The target is a bacterial PIN domain-containing protein.

Target sequence: MKKLEIYLDTSVIGGLFDDEFKEQSIRLVEGIKGGKINGVVSEITIGELENAPDFVKLEFETYGKKLKVVQVTLEIKELAENYIKEKIITEKFFGDALHIACATVYQVDLLVSWNFKHIVNFNKISRFNAVNLKNGYKSLQIFSPMEVLFDEE

Starting binder: EEEDEDDDGYDKEDFKAYKKYAKAFGDLNRKVVKLLIKLKENGKASDEELQALLDQYQELRQEVWKEVAE

Here is the predicted structure of the unmutated complex.
Amino acid sequence: MKKLEIYLDTSVIGGLFDDEFKEQSIRLVEGIKGGKINGVVSEITIGELENAPDFVKLEFETYGKKLKVVQVTLEIKELAENYIKEKIITEKFFGDALHIACATVYQVDLLVSWNFKHIVNFNKISRFNAVNLKNGYKSLQIFSPMEVLFDEE
Amino acid sequence: EEEDEDDDGYDKEDFKAYKKYAKAFGDLNRKVVKLLIKLKENGKASDEELQALLDQYQELRQEVWKEVAE
Repeated sequence: MKKLEIYLDTSVIGGLFDDEFKEQSIRLVEGIKGGKINGVVSEITIGELENAPDFVKLEFETYGKKLKVVQVTLEIKELAENYIKEKIITEKFFGDALHIACATVYQVDLLVSWNFKHIVNFNKISRFNAVNLKNGYKSLQIFSPMEVLFDEE
Repeated sequence: EEEDEDDDGYDKEDFKAYKKYAKAFGDLNRKVVKLLIKLKENGKASDEELQALLDQYQELRQEVWKEVAE
């Protein structure tokens, strides 16, 4: 039985506590907790959560055991550096590049994020995928949580 | 380094633009994701077929975005 594998960046975790993002973020996490989809995060996510308020970290503990946590390998770092070299994203936002590279190398079905500036940005998505294809990877599908709602009326 | 640039990874203006796009496209988004979940679970589509569906959907998303942004 295969399930959709969805990589979540840190913005989705924080989105549980933002009035603009909360509804869709909760439904995504509920889908993971209920076994409808497989959630994936990385060591980047864990490191970024260290700076989060305690209530965010505490809530994460309620669903974090259901998430697959993947390692940031040299291959992932090298791909992220290629995004920087192509000037798609600056070094200041290397963490965002790492999220995209991690999702790409681990071949998730979807990367899901609220980061419209650097991740769910239609101009950048095609450029990220040009680099992915040039380096022998599959095209990465990048959605917002607004596009991953599966419990509707 | 504290920069005035958008270093929290999200901007309210970008979200507003994306919400307009998502409103125009939202029912189809939900239907496509539901279909992907079903096809993945029941094994009726190969990984290549799922990738092709997602690639076609991405092309459609790009077209809708261009119309909304312009």

All structures here are computed, and each change in binding reflects how a prediction rates the variant's interface, not a measurement.

## Mutant 1

With Asp14His/Tyr57His, the design is expected to be a stronger binder and becomes the template. His14 rests against target Phe116, which the aspartate only grazed. His57 keeps the tyrosine's contact with target Phe143 and adds a hydrogen bond to target Glu147. The pose also shifts, letting binder Asp11 hydrogen-bond to the target backbone, so the gain may be spread widely.

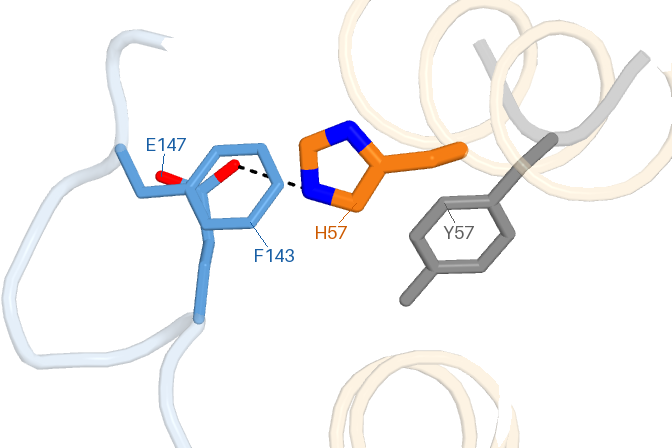
Tyr57His near target Phe143 and Glu147, with the old binder overlaid on the new pose (old side chain gray, new orange, target residues blue). These views use one predicted model apiece and draw its polar contacts as dashes; only those that persist from model to model count as bonds in the text.

## Mutant 2

Asp7Ile/Asn29Lys is expected to be a weaker binder. On the first helix, Ile7 adds contact with target Phe93, and Lys29 stretches along target Glu147 to Leu149. However, Asn29's hydrogen bond to the Glu147 backbone disappears, as does binder Lys34's salt bridge to target Asp151, which may outweigh the extra packing.

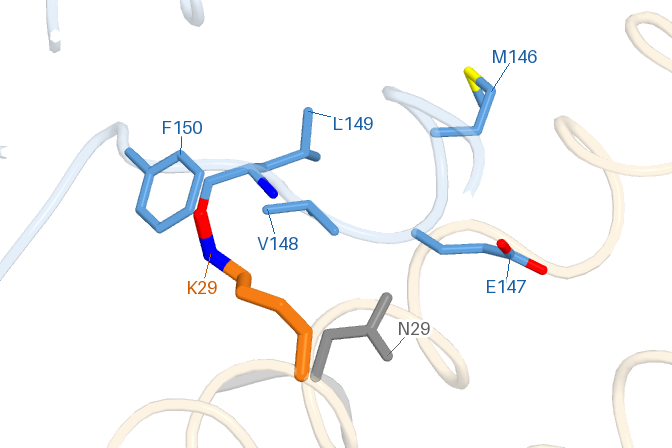
Asn29Lys beside target residues Met146 to Phe150.

## Mutant 3

Phe15Leu/Glu41Leu/Gln62Leu also gives a weaker predicted binder. Leu15 and Leu62 keep their predecessors' partners, while Leu41 largely lets go of target Lys2. Leucine is a poorer match than glutamate for a charged neighbour, but the contacts explain little else.

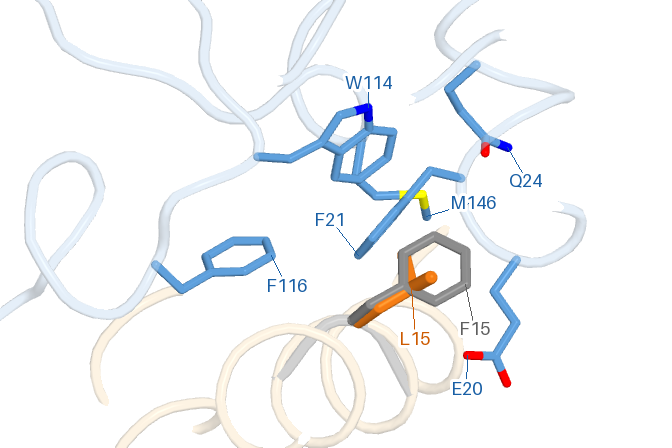
Phe15Leu with target Glu20, Phe21, Trp114 and Met146.

## Mutant 4

Ala22Glu/Val33Phe should bind more strongly, according to the prediction, and is carried forward. Val33 reached only target Leu4, whereas Phe33 also meets Leu110, Phe143, Val148 and Leu149. Glu22 just brushes target Gln24, so the large ring filling a hydrophobic pocket is the likelier cause.

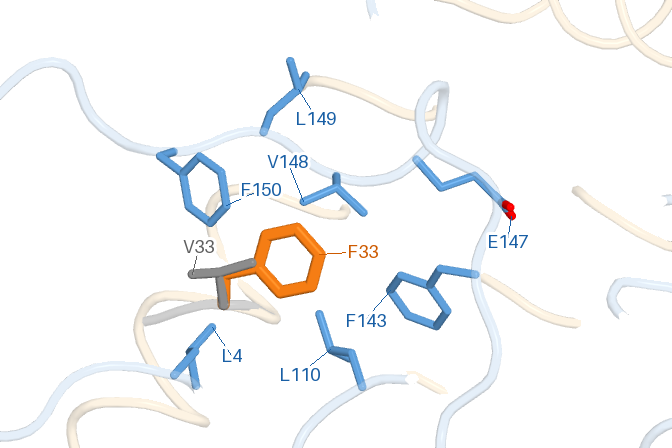
Val33Phe among target Leu4, Leu110, Phe143, Val148 and Leu149.

## Mutant 5

Asp11Asn/Lys12Arg is expected to be a stronger binder and is the next template. Asn11 keeps the hydrogen bonds to the backbone of target Phe116 and Lys117, and Arg12 keeps the salt bridges to target Asp18 and Glu20. Such similar contacts leave the gain unexplained, although arginine generally pairs well with carboxylates.

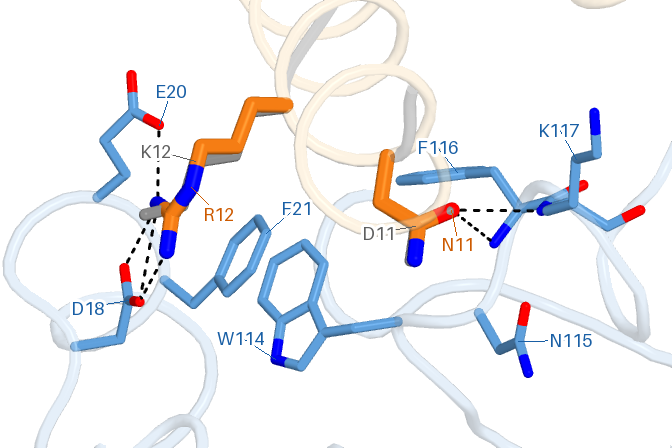
Asp11Asn/Lys12Arg near target Asp18, Glu20, Phe116 and Lys117.

## Mutant 6

Predicted binding drops sharply with Arg12Gly/Leu54Arg. Glycine gives up the salt bridges to target Asp18 and Glu20, and it tends to destabilize helices. On the second helix, Arg54 only skims target Gln141, where leucine sat snugly. Either loss could matter.

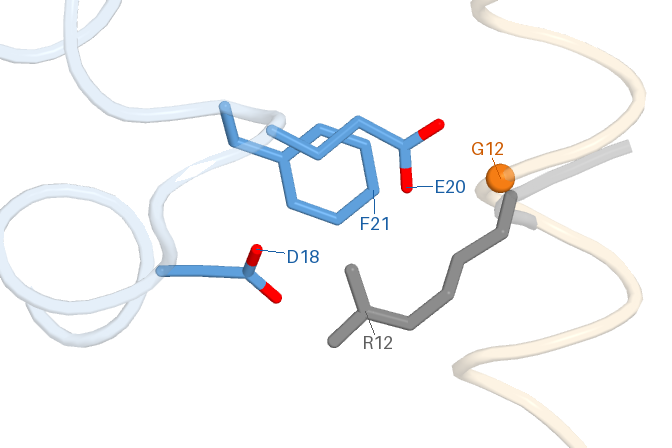
Arg12Gly opposite target Asp18, Glu20 and Phe21.

## Mutant 7

Phe33Leu/Gln58Asn is expected to bind about as well as the template, which stays. Leu33 loses target Phe143 but holds the rest of the pocket, and the shorter Asn58 hardly reaches target Phe122. The pocket apparently accepts a sizeable aliphatic side chain too.

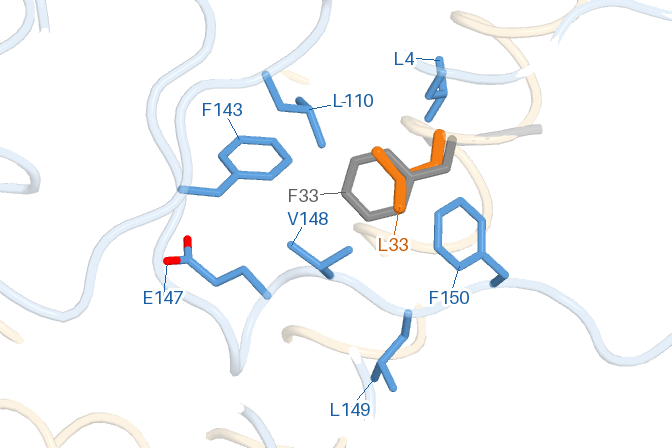
Phe33Leu among target Leu4, Leu110, Phe143 and Val148.

## Mutant 8

A weaker binder is expected from Glu22Lys/Arg61Lys. Glu22 had come to touch target Met146 and hydrogen-bond to target Gln24, while Lys22 finds no lasting partner. Lys61 keeps the salt bridge to target Glu147 but loses arginine's hydrogen bond to the Ile142 backbone. The two effects cannot be separated here.

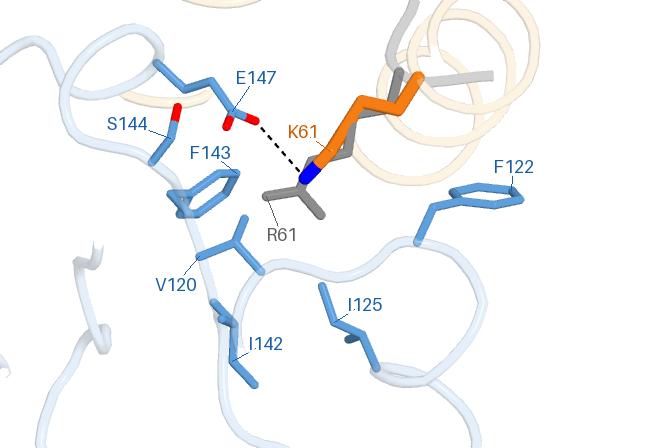
Arg61Lys near target Phe122, Ile142 and Glu147.

## Mutant 9

Asp4Met/Tyr18Val is predicted to weaken binding. Position 4 goes from marginal contact to none. Val18 still touches target Phe116 and Met146 but lacks the reach and the hydroxyl that let tyrosine hydrogen-bond to Glu147, probably the more important loss.

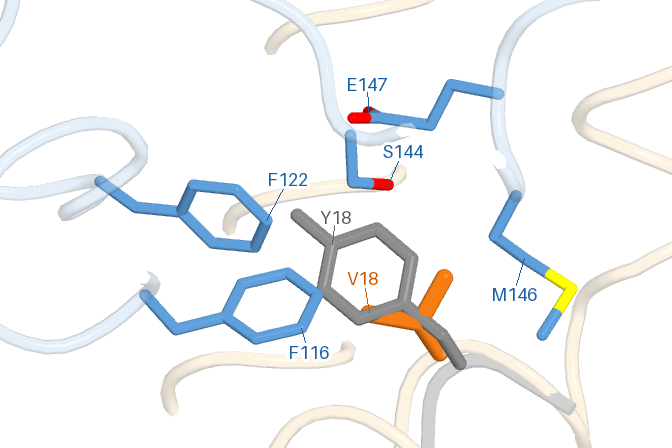
Tyr18Val facing target Phe116, Met146 and Glu147.

## Mutant 10

Glu2Tyr/Lys34Arg leaves predicted binding essentially unchanged and is not kept. Tyr2, at the binder's N-terminus, loses a faint contact with target Lys92. Arg34 forms a salt bridge with target Asp151, which lysine only grazed, to no evident benefit.

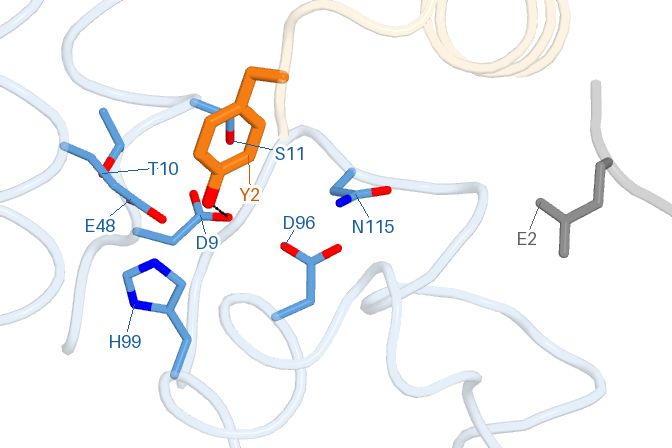
Glu2Tyr, with the old binder overlaid on the new pose and target Asp9, Glu48, Asp96 and His99 drawn.

## Mutant 11

Asp4Asn/His14Pro/Glu22Ile/Phe33Tyr is expected to be a weaker binder. Asn4 settles against target Phe93, but Ile22 cannot hydrogen-bond to target Gln24, and Tyr33 keeps only Leu4 and Leu110 from the target's pocket. Pro14 still touches target Phe116, though proline may strain the helix. Several causes are plausible.

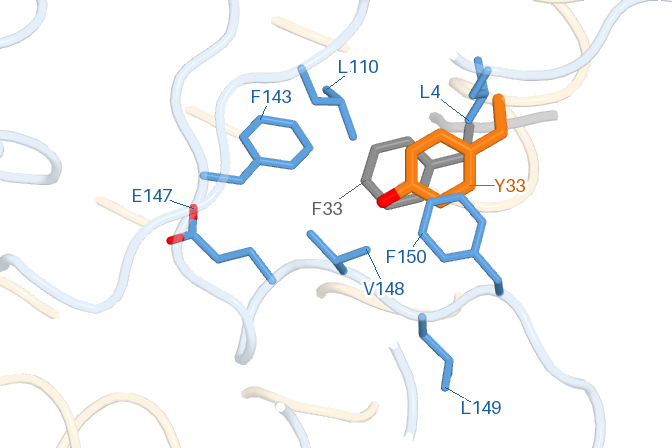
Phe33Tyr with target Leu4, Leu110, Phe143 and Phe150.

## Mutant 12

Phe15Ala/Asn29Ser/Arg30Ile yields a stronger predicted binder and replaces the template. Ala15 gives up target Glu20 and Met146 but still touches Phe21 and Trp114. Ser29 hydrogen-bonds to the target backbone at Leu149 instead of Glu147. Ile30 lies against target Leu149 and Asp151, without arginine's salt bridge. Smaller side chains may seat the helix better, though none is tested alone.

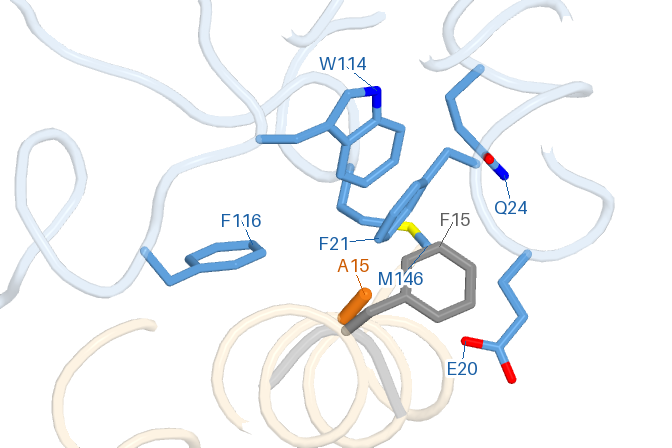
Phe15Ala near target Phe21, Trp114 and Met146.

## Mutant 13

Glu1Gln/Glu2Asn/Leu36Ile/Glu41Asn is expected to be a stronger binder, so it becomes the template. Gln1 and Asn2 make no persistent contact. Ile36 adds target Asp109 to the existing contact with Leu4, and Asn41 reaches target Met1 and hydrogen-bonds to the Lys2 backbone. A closer fit at the target's N-terminus may be responsible.

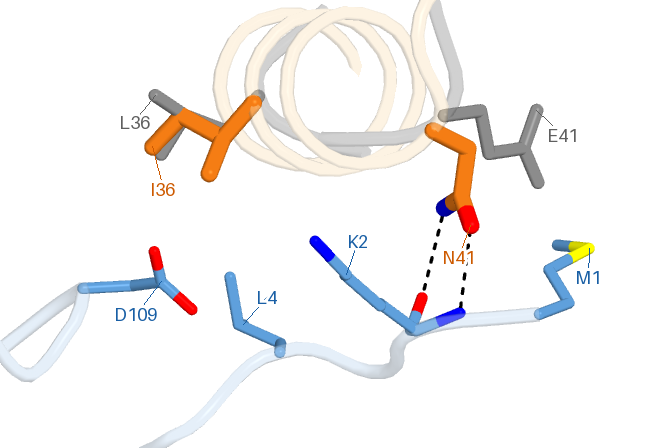
Glu41Asn/Leu36Ile beside target Met1, Lys2, Leu4 and Asp109.

## Mutant 14

Asn11Lys/Tyr18Lys/Ser29Ala is expected to be a much weaker binder. The complex cannot be modelled reliably, so the new contacts are unknown. The substitutions remove Asn11 and Ser29, which hydrogen-bonded to the target backbone, and put a charge where Tyr18 lay against target Phe116 and Met146.

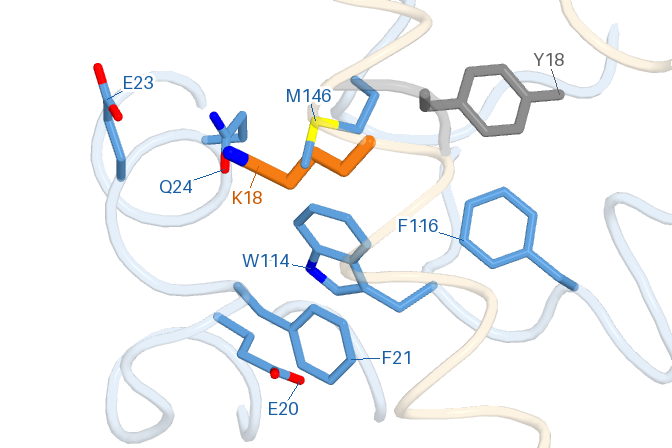
Tyr18Lys, overlaid on the earlier pose, near target Phe21, Phe116 and Met146.

## Mutant 15

Phe33Tyr/Leu54Val brings a large fall in predicted binding. Tyr33 retains target Leu4 and Phe150 but loses Leu110, Phe143 and Val148, suggesting that the pocket resists a hydroxyl. The shorter Val54 scarcely reaches target Gln141, a loss also seen with arginine in mutant 6.

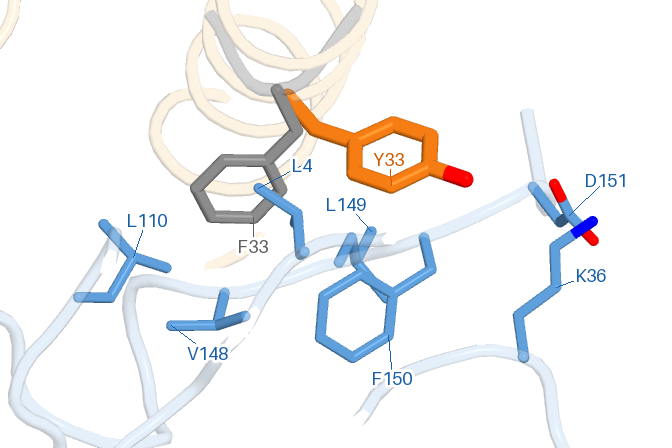
Phe33Tyr near target Leu4, Leu110, Val148 and Phe150.

## Mutant 16

With Ser46Pro/Arg61Val, the design is expected to be neither a stronger nor a weaker binder, and the template stands. Loop position 46 is clear of the target in both forms. Val61 keeps target Phe122 but loses the bonds to Ile142 and Glu147. These look dispensable, which points toward position 22 as the problem in mutant 8.

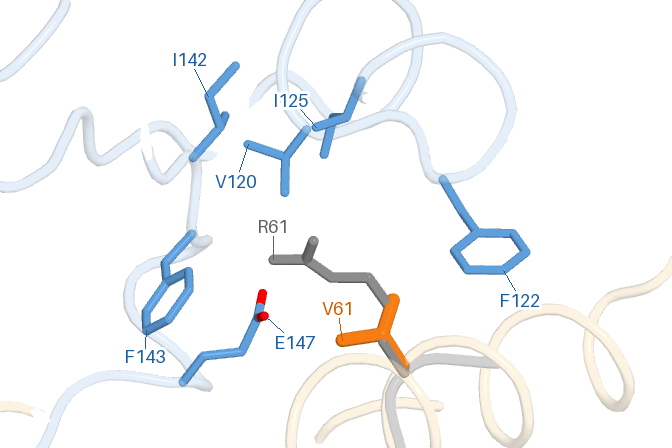
Arg61Val with target Phe122, Ile142 and Glu147.

## Mutant 17

The prediction for Phe33Tyr/Lys34Gln is a weaker binder. Tyr33 again touches only target Leu4 and Phe150. Neutral Gln34 also gives up the salt bridge that Lys34 makes with target Asp151 in this template, so both substitutions may contribute.

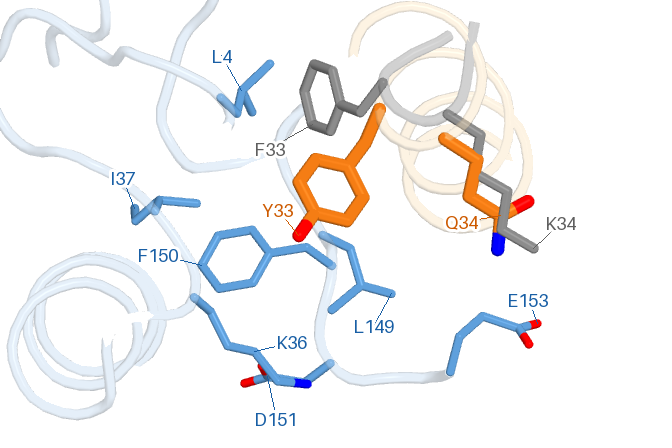
Phe33Tyr/Lys34Gln near target Leu4, Phe150 and Asp151.

## Mutant 18

Glu3Met/Tyr18Val/Phe33Tyr is expected to be a weaker binder. Met3 loses a salt bridge to target Lys92, Val18 falls short of target Glu147, and Tyr33 again misses much of the pocket. The latter two repeat earlier patterns, although neither is isolated.

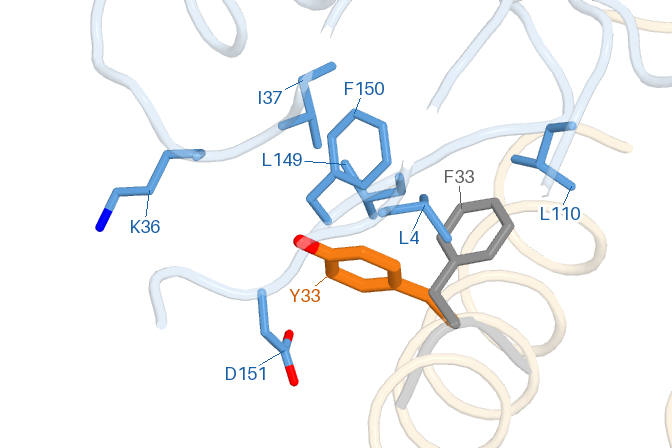
Phe33Tyr beside target Leu4, Leu110 and Phe150.

## Mutant 19

Asp4Asn/Asp7Leu/Glu22Ala makes little difference to predicted binding and is not adopted. None of the new side chains holds a contact. Asp7's hydrogen bond to target His118 goes, as do Glu22's bonds to target Gln24 and Arg27. These seem optional, so Lys22 in mutant 8 may have suffered from its positive charge near Arg27 more than from a lost bond.

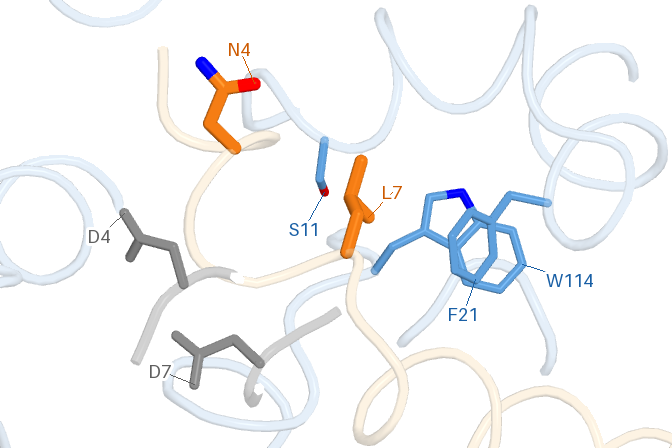
Asp7Leu/Asp4Asn, with the old binder overlaid on the new pose and target Ser11, Phe21 and Trp114 drawn.

## The resulting design

The best design is mutant 13, which accumulates the substitutions of mutants 1, 4, 5, 12 and 13. Its interface is modelled confidently, and it is expected to be a much stronger binder than the starting design.

Final binder: QNEDEDDDGYNREHAKAYKKYEKAFGDLSIKVFKLIIKLKNNGKASDEELQALLDQHQELRQEVWKEVAE

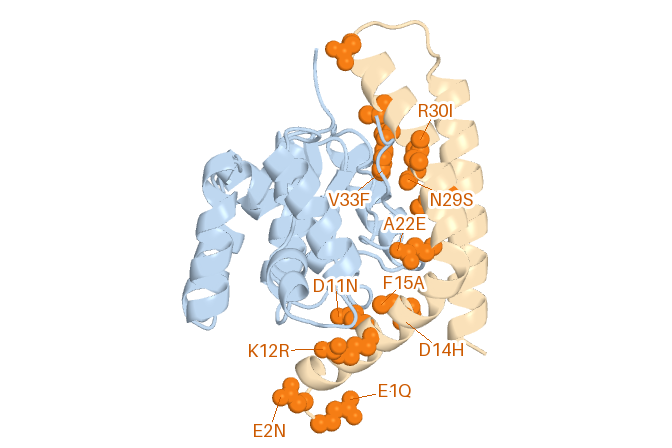
The final complex, with the target pale blue, the binder pale orange and side chains that differ from the start as orange spheres.

## What the target wants

Every mutant combines substitutions, so single-position preferences are inferences. The predictions favor phenylalanine or leucine at binder position 33, in the pocket around target Leu4, Leu110 and Val148. They also favor Tyr18 across target Phe116, Met146 and Glu147, and Leu54 against target Gln141. Position 15 can be as small as alanine.

The favored polar contacts are Arg12 with target Asp18 and Glu20, and hydrogen bonds from short side chains at binder positions 11, 29 and 41 to the target backbone. His57 suits target Phe143 and Glu147, and either lysine or arginine at 34 can pair with target Asp151. The polar bonds from binder positions 7, 22 and 61 appear optional.

The predictions argue against tyrosine at 33, valine or lysine at 18, valine or arginine at 54, and glycine at 12. Lysine at 11, 22 or 29 also appears only in weaker predicted binders.